# Swapping side chains on a nanobody against BlaI

A lone phenylalanine, the only aromatic residue in its patch of surface, sits in a loop of the regulatory protein BlaI from Roseburia. That patch is our target site. It also takes in the chain's N-terminus, a run of three lysines, and a helix with both charged and oily side chains.

The target sequence: MKNIELSACEEMIMTIIWNNEAELDLAAVMTQTNERYHTAWKPQTVSTFLARAKKKGFLASYQKGRYSYYQPLVSKEEYRKMKLLALLTQFYDNDREAMKKDIMA

The starting binder, a nanobody: EVQLVESGGGLVQPGGSLRLSCVGSGRLSDFKYMGWYRQAPGQEPEFLARILSDGRTFYADSVKGRFTISRDLAKSTVYLQMDYLKPEDTAVYYCNAGYYGGAAEAWGQGTQVTVSS

Co-folded model of the target and the binder:
Amino acid sequence: MKNIELSACEEMIMTIIWNNEAELDLAAVMTQTNERYHTAWKPQTVSTFLARAKKKGFLASYQKGRYSYYQPLVSKEEYRKMKLLALLTQFYDNDREAMKKDIMA
Amino acid sequence: EVQLVESGGGLVQPGGSLRLSCVGSGRLSDFKYMGWYRQAPGQEPEFLARILSDGRTFYADSVKGRFTISRDLAKSTVYLQMDYLKPEDTAVYYCNAGYYGGAAEAWGQGTQVTVSS
């Protein structure tokens, strides 16, 4: 079995894309990521993270005019459920009540 | 637990074709999606194609136009038709399947595809 996971930087990029109703081009992703996370990423850095997310199957791109736009292949809701279940399995031994207790504390 | 078994790999010359099959132990309609990844030695897995429960398909740019994902619900089988194969397509090909709300995707054991003259 292979676990396909986003890196922390890839999650930051995907979060920007998921939180936007309209699909974004690279410049918009870069600008919004830098603003939200107080980074100074350059276009090449953002392009690398986008390419990695695409290769992992979380993101697709398409051409519209001379610009590439990005569409998520996994919804934010799907991704957060995956992360919650991974935490449950790894750290709670599948004890949902223990996890609920920690969340409600 | 859902089990997936890939088949159809082998040695093929550049420009040739192969069709991979992935047989599931359950009904394919129970999955929200099924798809194909590949992994070459020393590289991370690469997404290739996905088919959703409603029949929509998605493809990686590297294979768009050459690979086609399809399914046969009666046989519980998903296919990857690979045309115009190139040496860079050499890899182990994995089928996967998932459903919303699951932490783990089901994965097959893989089938080797080698494109060489």
């Amino acid at each position: 079995m292979k676990n396909i996971e986003l890196s922390a930087c890839e999650e930051m990029i995907m979060t920007i894309i998921w939180n936007n109703e309209a699909e974004l081009d690279l410049a918009a992703v870069m600008t919004q990521t830098n603003e939200r996370y107080h980074t100074a990423w350059k276009p090449q850095t953002v392009s690398t993270f986008l390419a990695r997310a695409k290769k992992k199957g979380f993101l697709a791109s398409y051409q519209k005019g001379r610009y590439s736009y990005y569409q998520p292949l996994v919804s934010k809701e799907e991704y957060r459920k995956m992360k919650l279940l991974a935490l449950l399995t790894q750290f709670y031994d599948n004890d949902r009540e223990a996890m609920k207790k920690d969340i409600m504390a | 637990e859902v089990q997936l078994v890939e088949s159809g790999g082998g040695l093929v010359q550049p420009g040739g074709s192969l069709r991979l099959s992935c047989v599931g132990s359950g009904r394919l309609s129970d999955f929200k999606y099924m798809g194909w990844y590949r992994q070459a030695p020393g590289q991370e897995p690469e997404f290739l194609a996905r088919i959703l429960s409603d029949g929509r398909t998605f493809y990686a740019d590297s294979v768009k136009g050459r690979f086609t994902i399809s399914r046969d619900l009666a046989k519980s089988t998903v296919y990857l038709q690979m045309d115009y194969l190139k040496p860079e397509d050499t890899a182990v090909y994995y089928c996967n399947a998932g459903y919303y709300g699951g932490a783990a995707e089901a994965w097959g054991q893989g089938t080797q595809v080698t494109v060489s003259s």

Residues are numbered sequentially along each chain, without an antibody numbering scheme. Every structure here is a computed model, and every outcome is a prediction drawn from such models, not a measurement.

At the start, the binder's framework supplies much of the interface. Its Tyr37, Glu46, Phe47 and Asp61 meet the target from Lys54 to Gly57, while its Trp107 lies against target Met1 and Ile4. Each mutant makes one swap in the binding loops (CDR1, CDR2 or CDR3) of the current lead, the best design so far, and is compared with it.

## Arg50Leu

Problem: What happens when Arg50Leu puts a hydrophobic side chain in place of a charged one in CDR2?

Solution: The predicted effect is strongly negative. Arginine donates a hydrogen bond to the backbone of target Gly57, which leucine's side chain cannot do. That loss may matter, but the mutant has no reliable modelled pose to inspect.

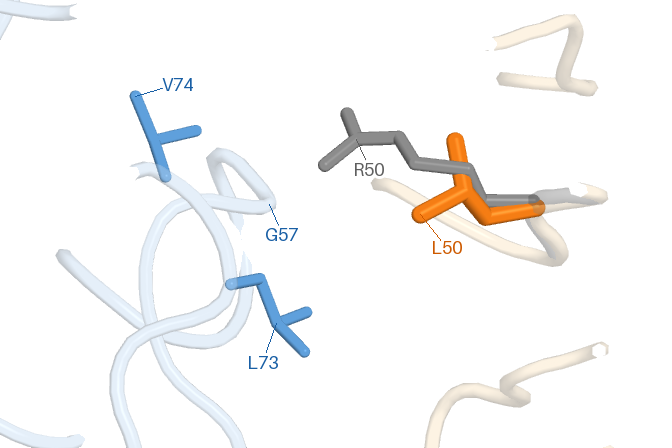
Arg50Leu overlaid on the earlier pose, with the old side chain gray, the new one orange, and target Gly57, Leu73 and Val74 blue. Only one of the repeated predictions is pictured each time, with dashes for its possible hydrogen bonds; the text counts only contacts that most of the models share.

## Ala103Met

Problem: What does the longer, flexible side chain of Ala103Met do in CDR3?

Solution: It is predicted to be neutral. Alanine rests against target Leu85, whereas methionine only grazes it, so the added length buys no extra packing. Alanine stays.

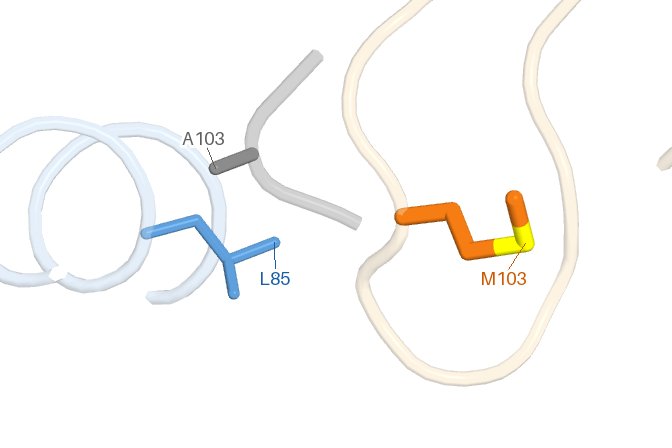
Ala103Met near target Leu85, with the old binder overlaid on the new pose.

## Gly102Pro

Problem: How does CDR3 respond to being stiffened by Gly102Pro?

Solution: Predicted affinity increases, and this mutant becomes the current lead. Glycine brushes target Met82 and Leu85, and proline brushes Leu85 and Arg96. Such faint contacts explain little, but proline restricts the backbone and may hold the loop in a useful shape.

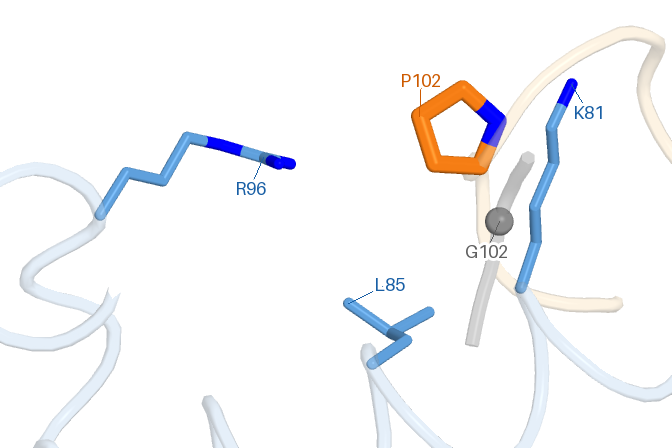
Gly102Pro with target Lys81, Leu85 and Arg96.

## Lys32Asn

Problem: What follows when Lys32Asn makes a CDR1 side chain shorter and uncharged?

Solution: The mutant ranks far lower. Lysine lies against target Glu78 and forms a salt bridge with it, while asparagine keeps no stable contact. It probably lacks both the reach and the charge for this partner.

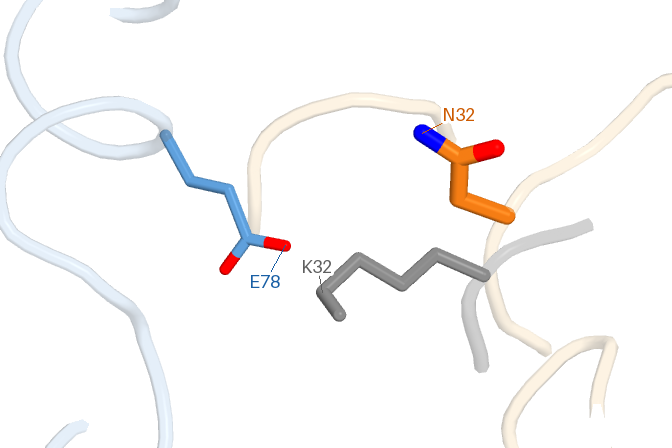
Lys32Asn with target Glu78.

## Ala104Ile

Problem: Does the hydrophobic bulk of Ala104Ile make a difference in CDR3?

Solution: The ranking hardly moves, and the swap is not kept. Alanine only skims target Leu85, whereas isoleucine settles against Lys81, Met82 and Leu85 on the helix. The contacts do not explain why this extra packing earns nothing.

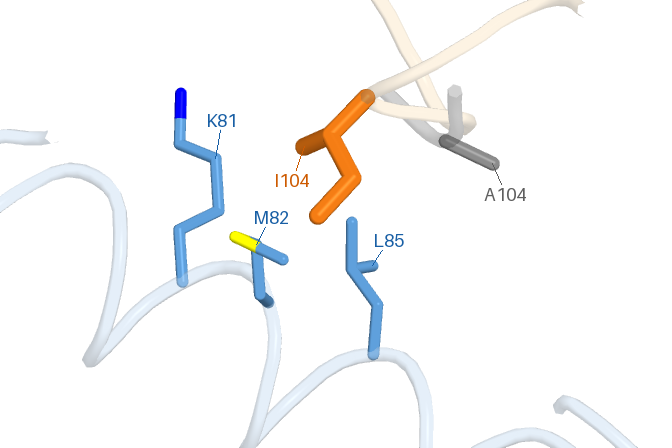
Ala104Ile with target Lys81, Met82 and Leu85.

## Ala103Ile

Problem: What about a branched side chain one position earlier, with Ala103Ile?

Solution: Predicted affinity is essentially unchanged. Alanine's light touch on target Leu85 gives way to isoleucine packing against Met82. The pose shifts and binder Pro102 meets target Val74, but the new arrangement seems no more favorable, so the current lead stands.

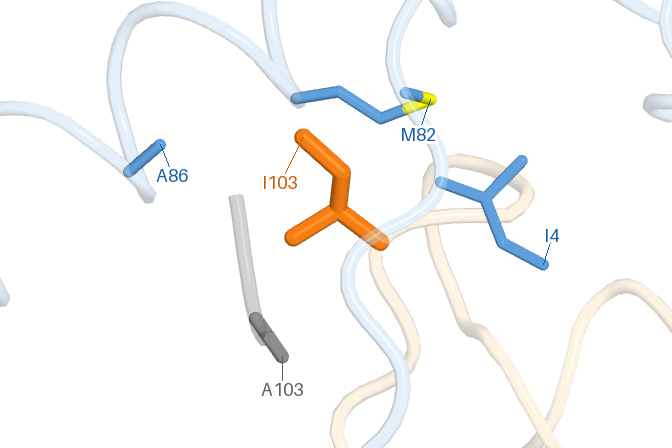
Ala103Ile with target Ile4, Met82 and Ala86, the old binder overlaid on the new pose.

## Gly101Glu

Problem: How does CDR3 take a negative charge from Gly101Glu?

Solution: The swap is predicted to be deleterious. Glycine just reaches target Lys81, but glutamate forms no salt bridge there and finds no lasting partner, although binder Ala103 gains packing against that lysine. The loop may need glycine's flexibility here.

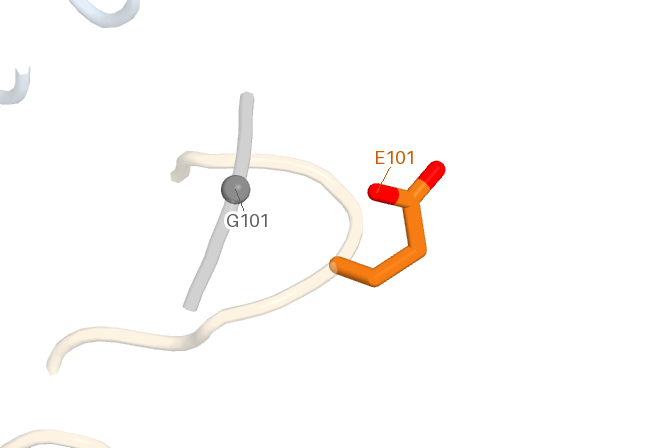
Gly101Glu, with the old binder overlaid on the new pose and no target residue near enough to draw.

## Glu105Ser

Problem: What comes of Glu105Ser, which replaces a CDR3 acid with a small polar residue?

Solution: The modelled interaction gets stronger, and Ser105 joins Pro102 in the current lead. Glutamate grazes target Asn3, and serine has no consistent contact. The gains appear elsewhere: binder Tyr100, Pro102 and Ala103 now pack against target Leu85, Phe58 and Met82, respectively. Removing charge or bulk may let the loop seat more closely.

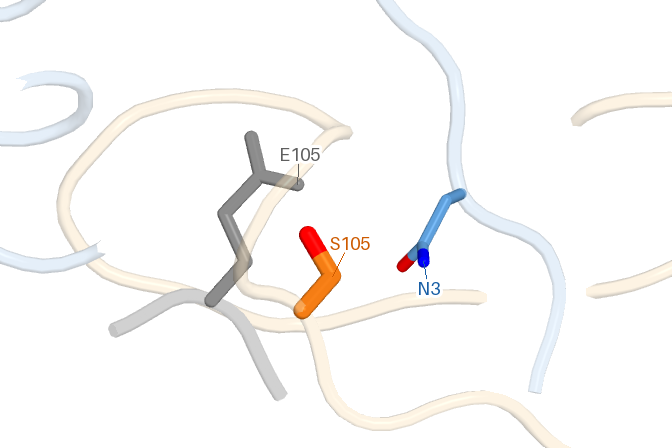
Glu105Ser with target Asn3.

## Lys32Arg

Problem: Does it matter which positive residue CDR1 carries, as tested by Lys32Arg?

Solution: The predicted effect is neutral, so lysine remains. Arginine preserves the salt bridge to target Glu78 without lysine's packing, which suggests that charge is the main requirement.

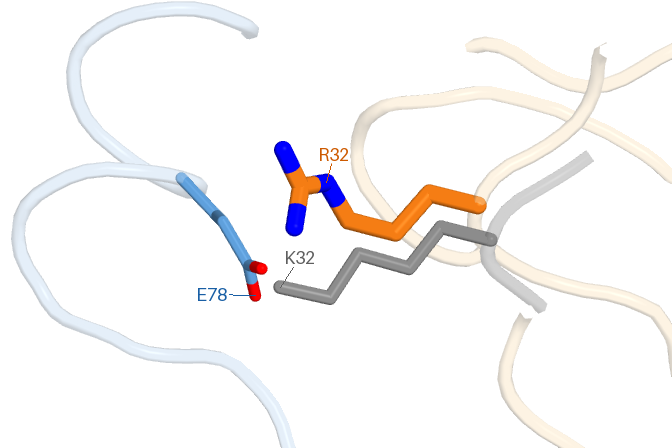
Lys32Arg with target Glu78.

## Arg50Leu alongside Pro102 and Ser105

Problem: How does Arg50Leu in CDR2 fare in a binder that now carries two CDR3 swaps?

Solution: This time it is predicted to be beneficial, and it enters the current lead. The hydrogen bond to target Gly57 is replaced by hydrophobic packing against target Leu73. Binder Tyr33 also gains contact with target Val74, and binder Ala103 with target Phe58.

The same swap ranks far lower in the starting design. Perhaps a better seated CDR3 now holds the pose, making arginine's hydrogen bond dispensable.

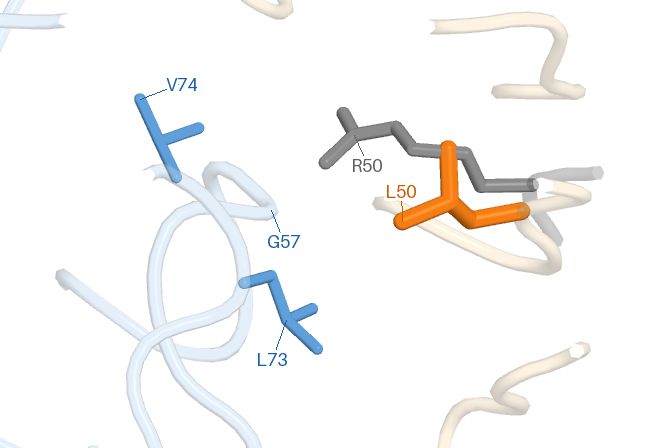
Arg50Leu with target Gly57, Leu73 and Val74.

## Pro102Gly

Problem: What if Pro102Gly returns this CDR3 position to its original residue?

Solution: Predicted affinity decreases sharply. In the current lead, proline nestles against target Ile4 and Phe58, and its backbone hydrogen-bonds to that of Ile4. The glycine mutant cannot be placed with confidence, possibly because the loop becomes too mobile.

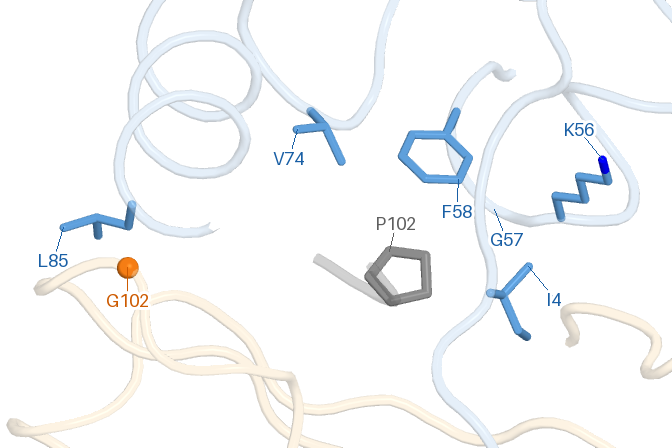
Pro102Gly overlaid on the earlier pose, with target residues including Ile4, Gly57 and Phe58.

## Pro102Asn

Problem: And what does Pro102Asn, a polar option at the same position, do?

Solution: It too ranks far lower. Proline's contacts with target Ile4 and Phe58 give way to an uncertain pose. Since asparagine fares poorly as well as glycine, the ring's rigidity and nonpolar surface are likely what count.

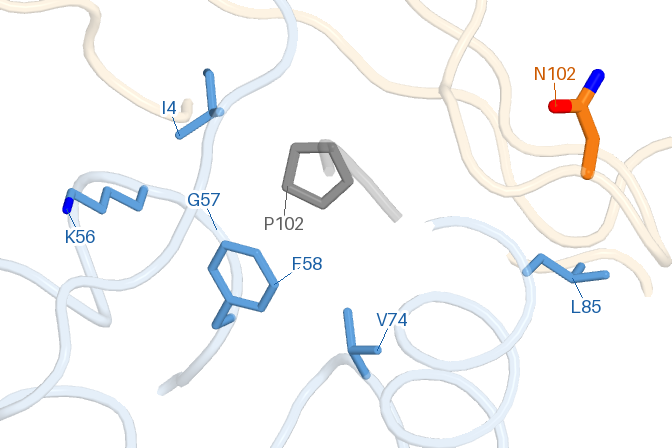
Pro102Asn overlaid on the earlier pose, with target residues including Ile4, Gly57 and Phe58.

## Met34Thr

Problem: What is the effect of Met34Thr, a smaller and more polar choice in CDR1?

Solution: The modelled interaction holds steady, and methionine stays. Neither residue makes a persistent contact with the target. Next door, binder Tyr33 moves its hydrogen bond from the backbone of target Leu73 to that of Ser75, apparently an even trade.

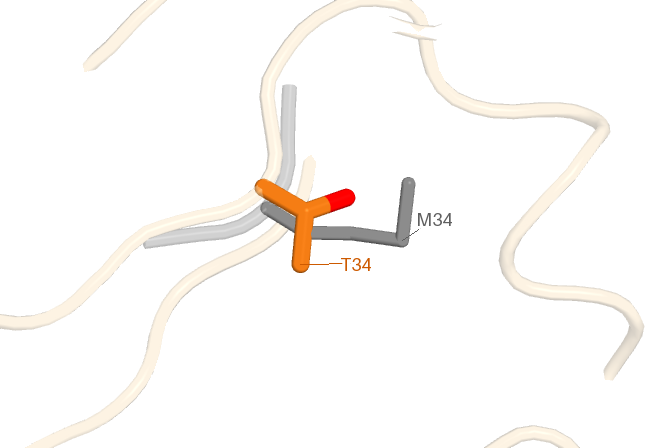
Met34Thr, with no target residue near enough to draw.

## Lys32Tyr

Problem: How does an aromatic ring suit CDR1 in Lys32Tyr?

Solution: The predicted effect is negative. Tyrosine still packs against target Glu78 but cannot form lysine's salt bridge. Packing may be why the penalty is milder than with asparagine, yet only the positively charged arginine matches lysine.

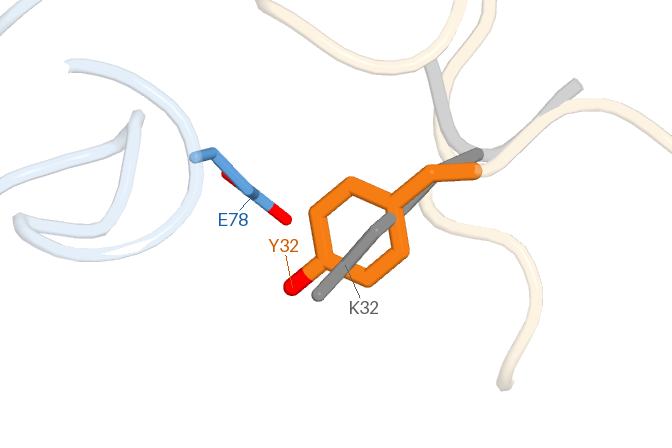
Lys32Tyr with target Glu78.

## Leu50Pro

Problem: What happens when Leu50Pro brings a proline into CDR2?

Solution: The modelled interaction gets much weaker. Leucine's packing against target Leu73 disappears, and proline makes no stable contact. New contacts from binder Phe47 to target Lys55 and from binder Pro102 to target Gly57 do not compensate. Proline may also distort the local backbone.

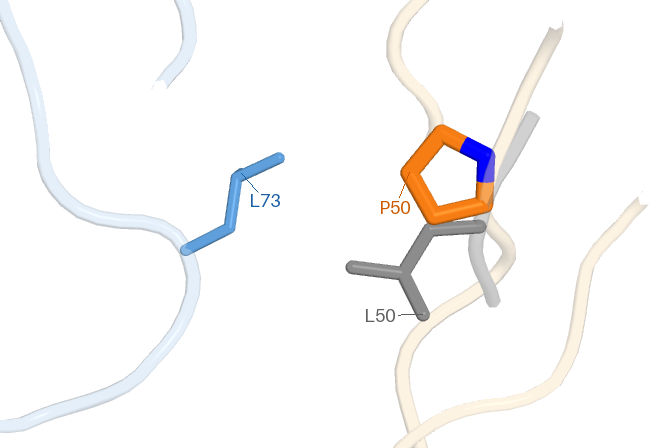
Leu50Pro with target Leu73.

## Ala103Gly

Problem: What does removing a CDR3 methyl group with Ala103Gly change?

Solution: The mutant ranks about level, and alanine is retained. By now alanine packs against target Phe58 and Met82, and its backbone hydrogen-bonds to target Asn3 and Ile4. Glycine keeps only the bond to Asn3, so the contacts leave this tolerance unexplained.

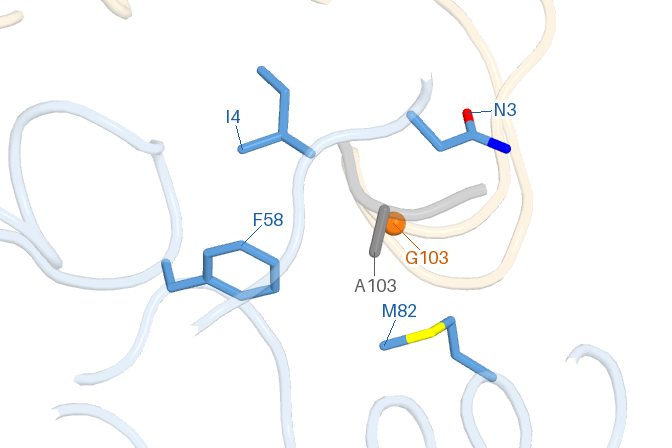
Ala103Gly with target Asn3, Ile4, Phe58 and Met82.

## Tyr100Ile

Problem: How does Tyr100Ile, exchanging a ring for a branched chain in CDR3, turn out?

Solution: Predicted affinity decreases. Tyrosine spans Glu78, Lys81, Met82 and Leu85 on the target helix, while isoleucine reaches only Glu78 and Met82. Binder Ala103 also loses its backbone bond to target Ile4. Ala103Gly sheds that bond without penalty, so reduced coverage of the helix is the likelier cause.

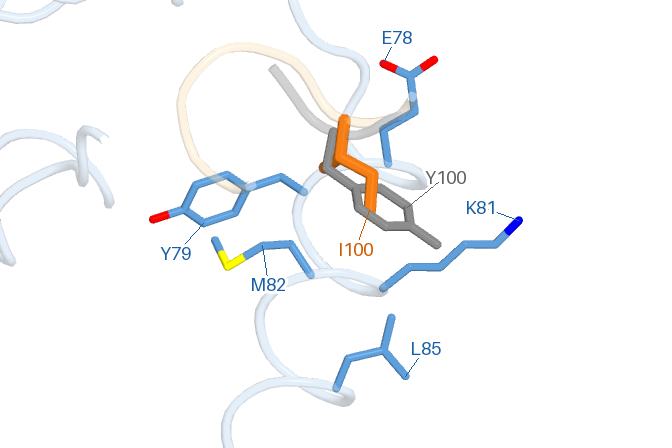
Tyr100Ile with target Glu78, Tyr79, Lys81, Met82 and Leu85.

## Arg50Leu, Gly102Pro and Glu105Ser together

The best design overall carries these three swaps. It ranks far higher than the start, and its interface is predicted with confidence.

Its sequence: EVQLVESGGGLVQPGGSLRLSCVGSGRLSDFKYMGWYRQAPGQEPEFLALILSDGRTFYADSVKGRFTISRDLAKSTVYLQMDYLKPEDTAVYYCNAGYYGPAASAWGQGTQVTVSS

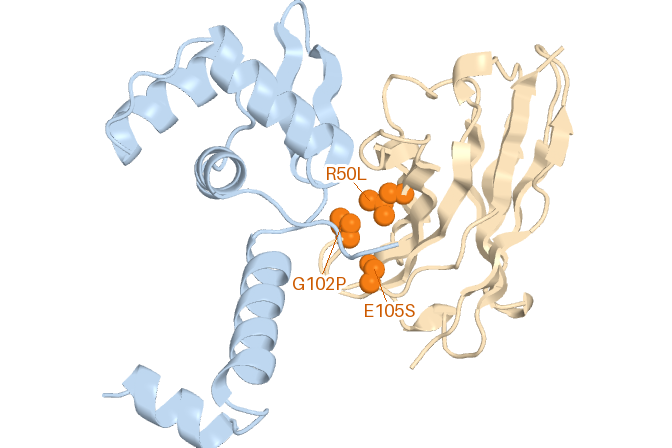
The whole final complex, with the target pale blue, the binder pale orange, and the Arg50Leu, Gly102Pro and Glu105Ser side chains as orange spheres.

## What this target wants from a binder

Along the target helix, the predictions favor a positive residue at binder position 32 to pair with Glu78, and a broad side chain such as tyrosine at 100. They favor proline at 102, against target Ile4 and Phe58, and serine over glutamate at 105. With those two in place, leucine is preferred at 50, where it joins the binder's Phe47 and Phe58 around target Leu73.

The framework carries much of the remaining modelled interface, though no swap tests it. Binder Tyr37 and Phe47 hydrogen-bond to the target backbone, Asp61 pairs with target Lys54, and Trp107 covers the target's N-terminus.

The predictions disfavor losing the charge at binder position 32, putting proline at 50, trading the ring at 100 for isoleucine, adding glutamate at 101, or replacing Pro102. Extra bulk at 103 or 104 brings no expected gain. They also disfavor leucine at 50 with the original CDR3, so a swap's value here depends on the rest of the binder.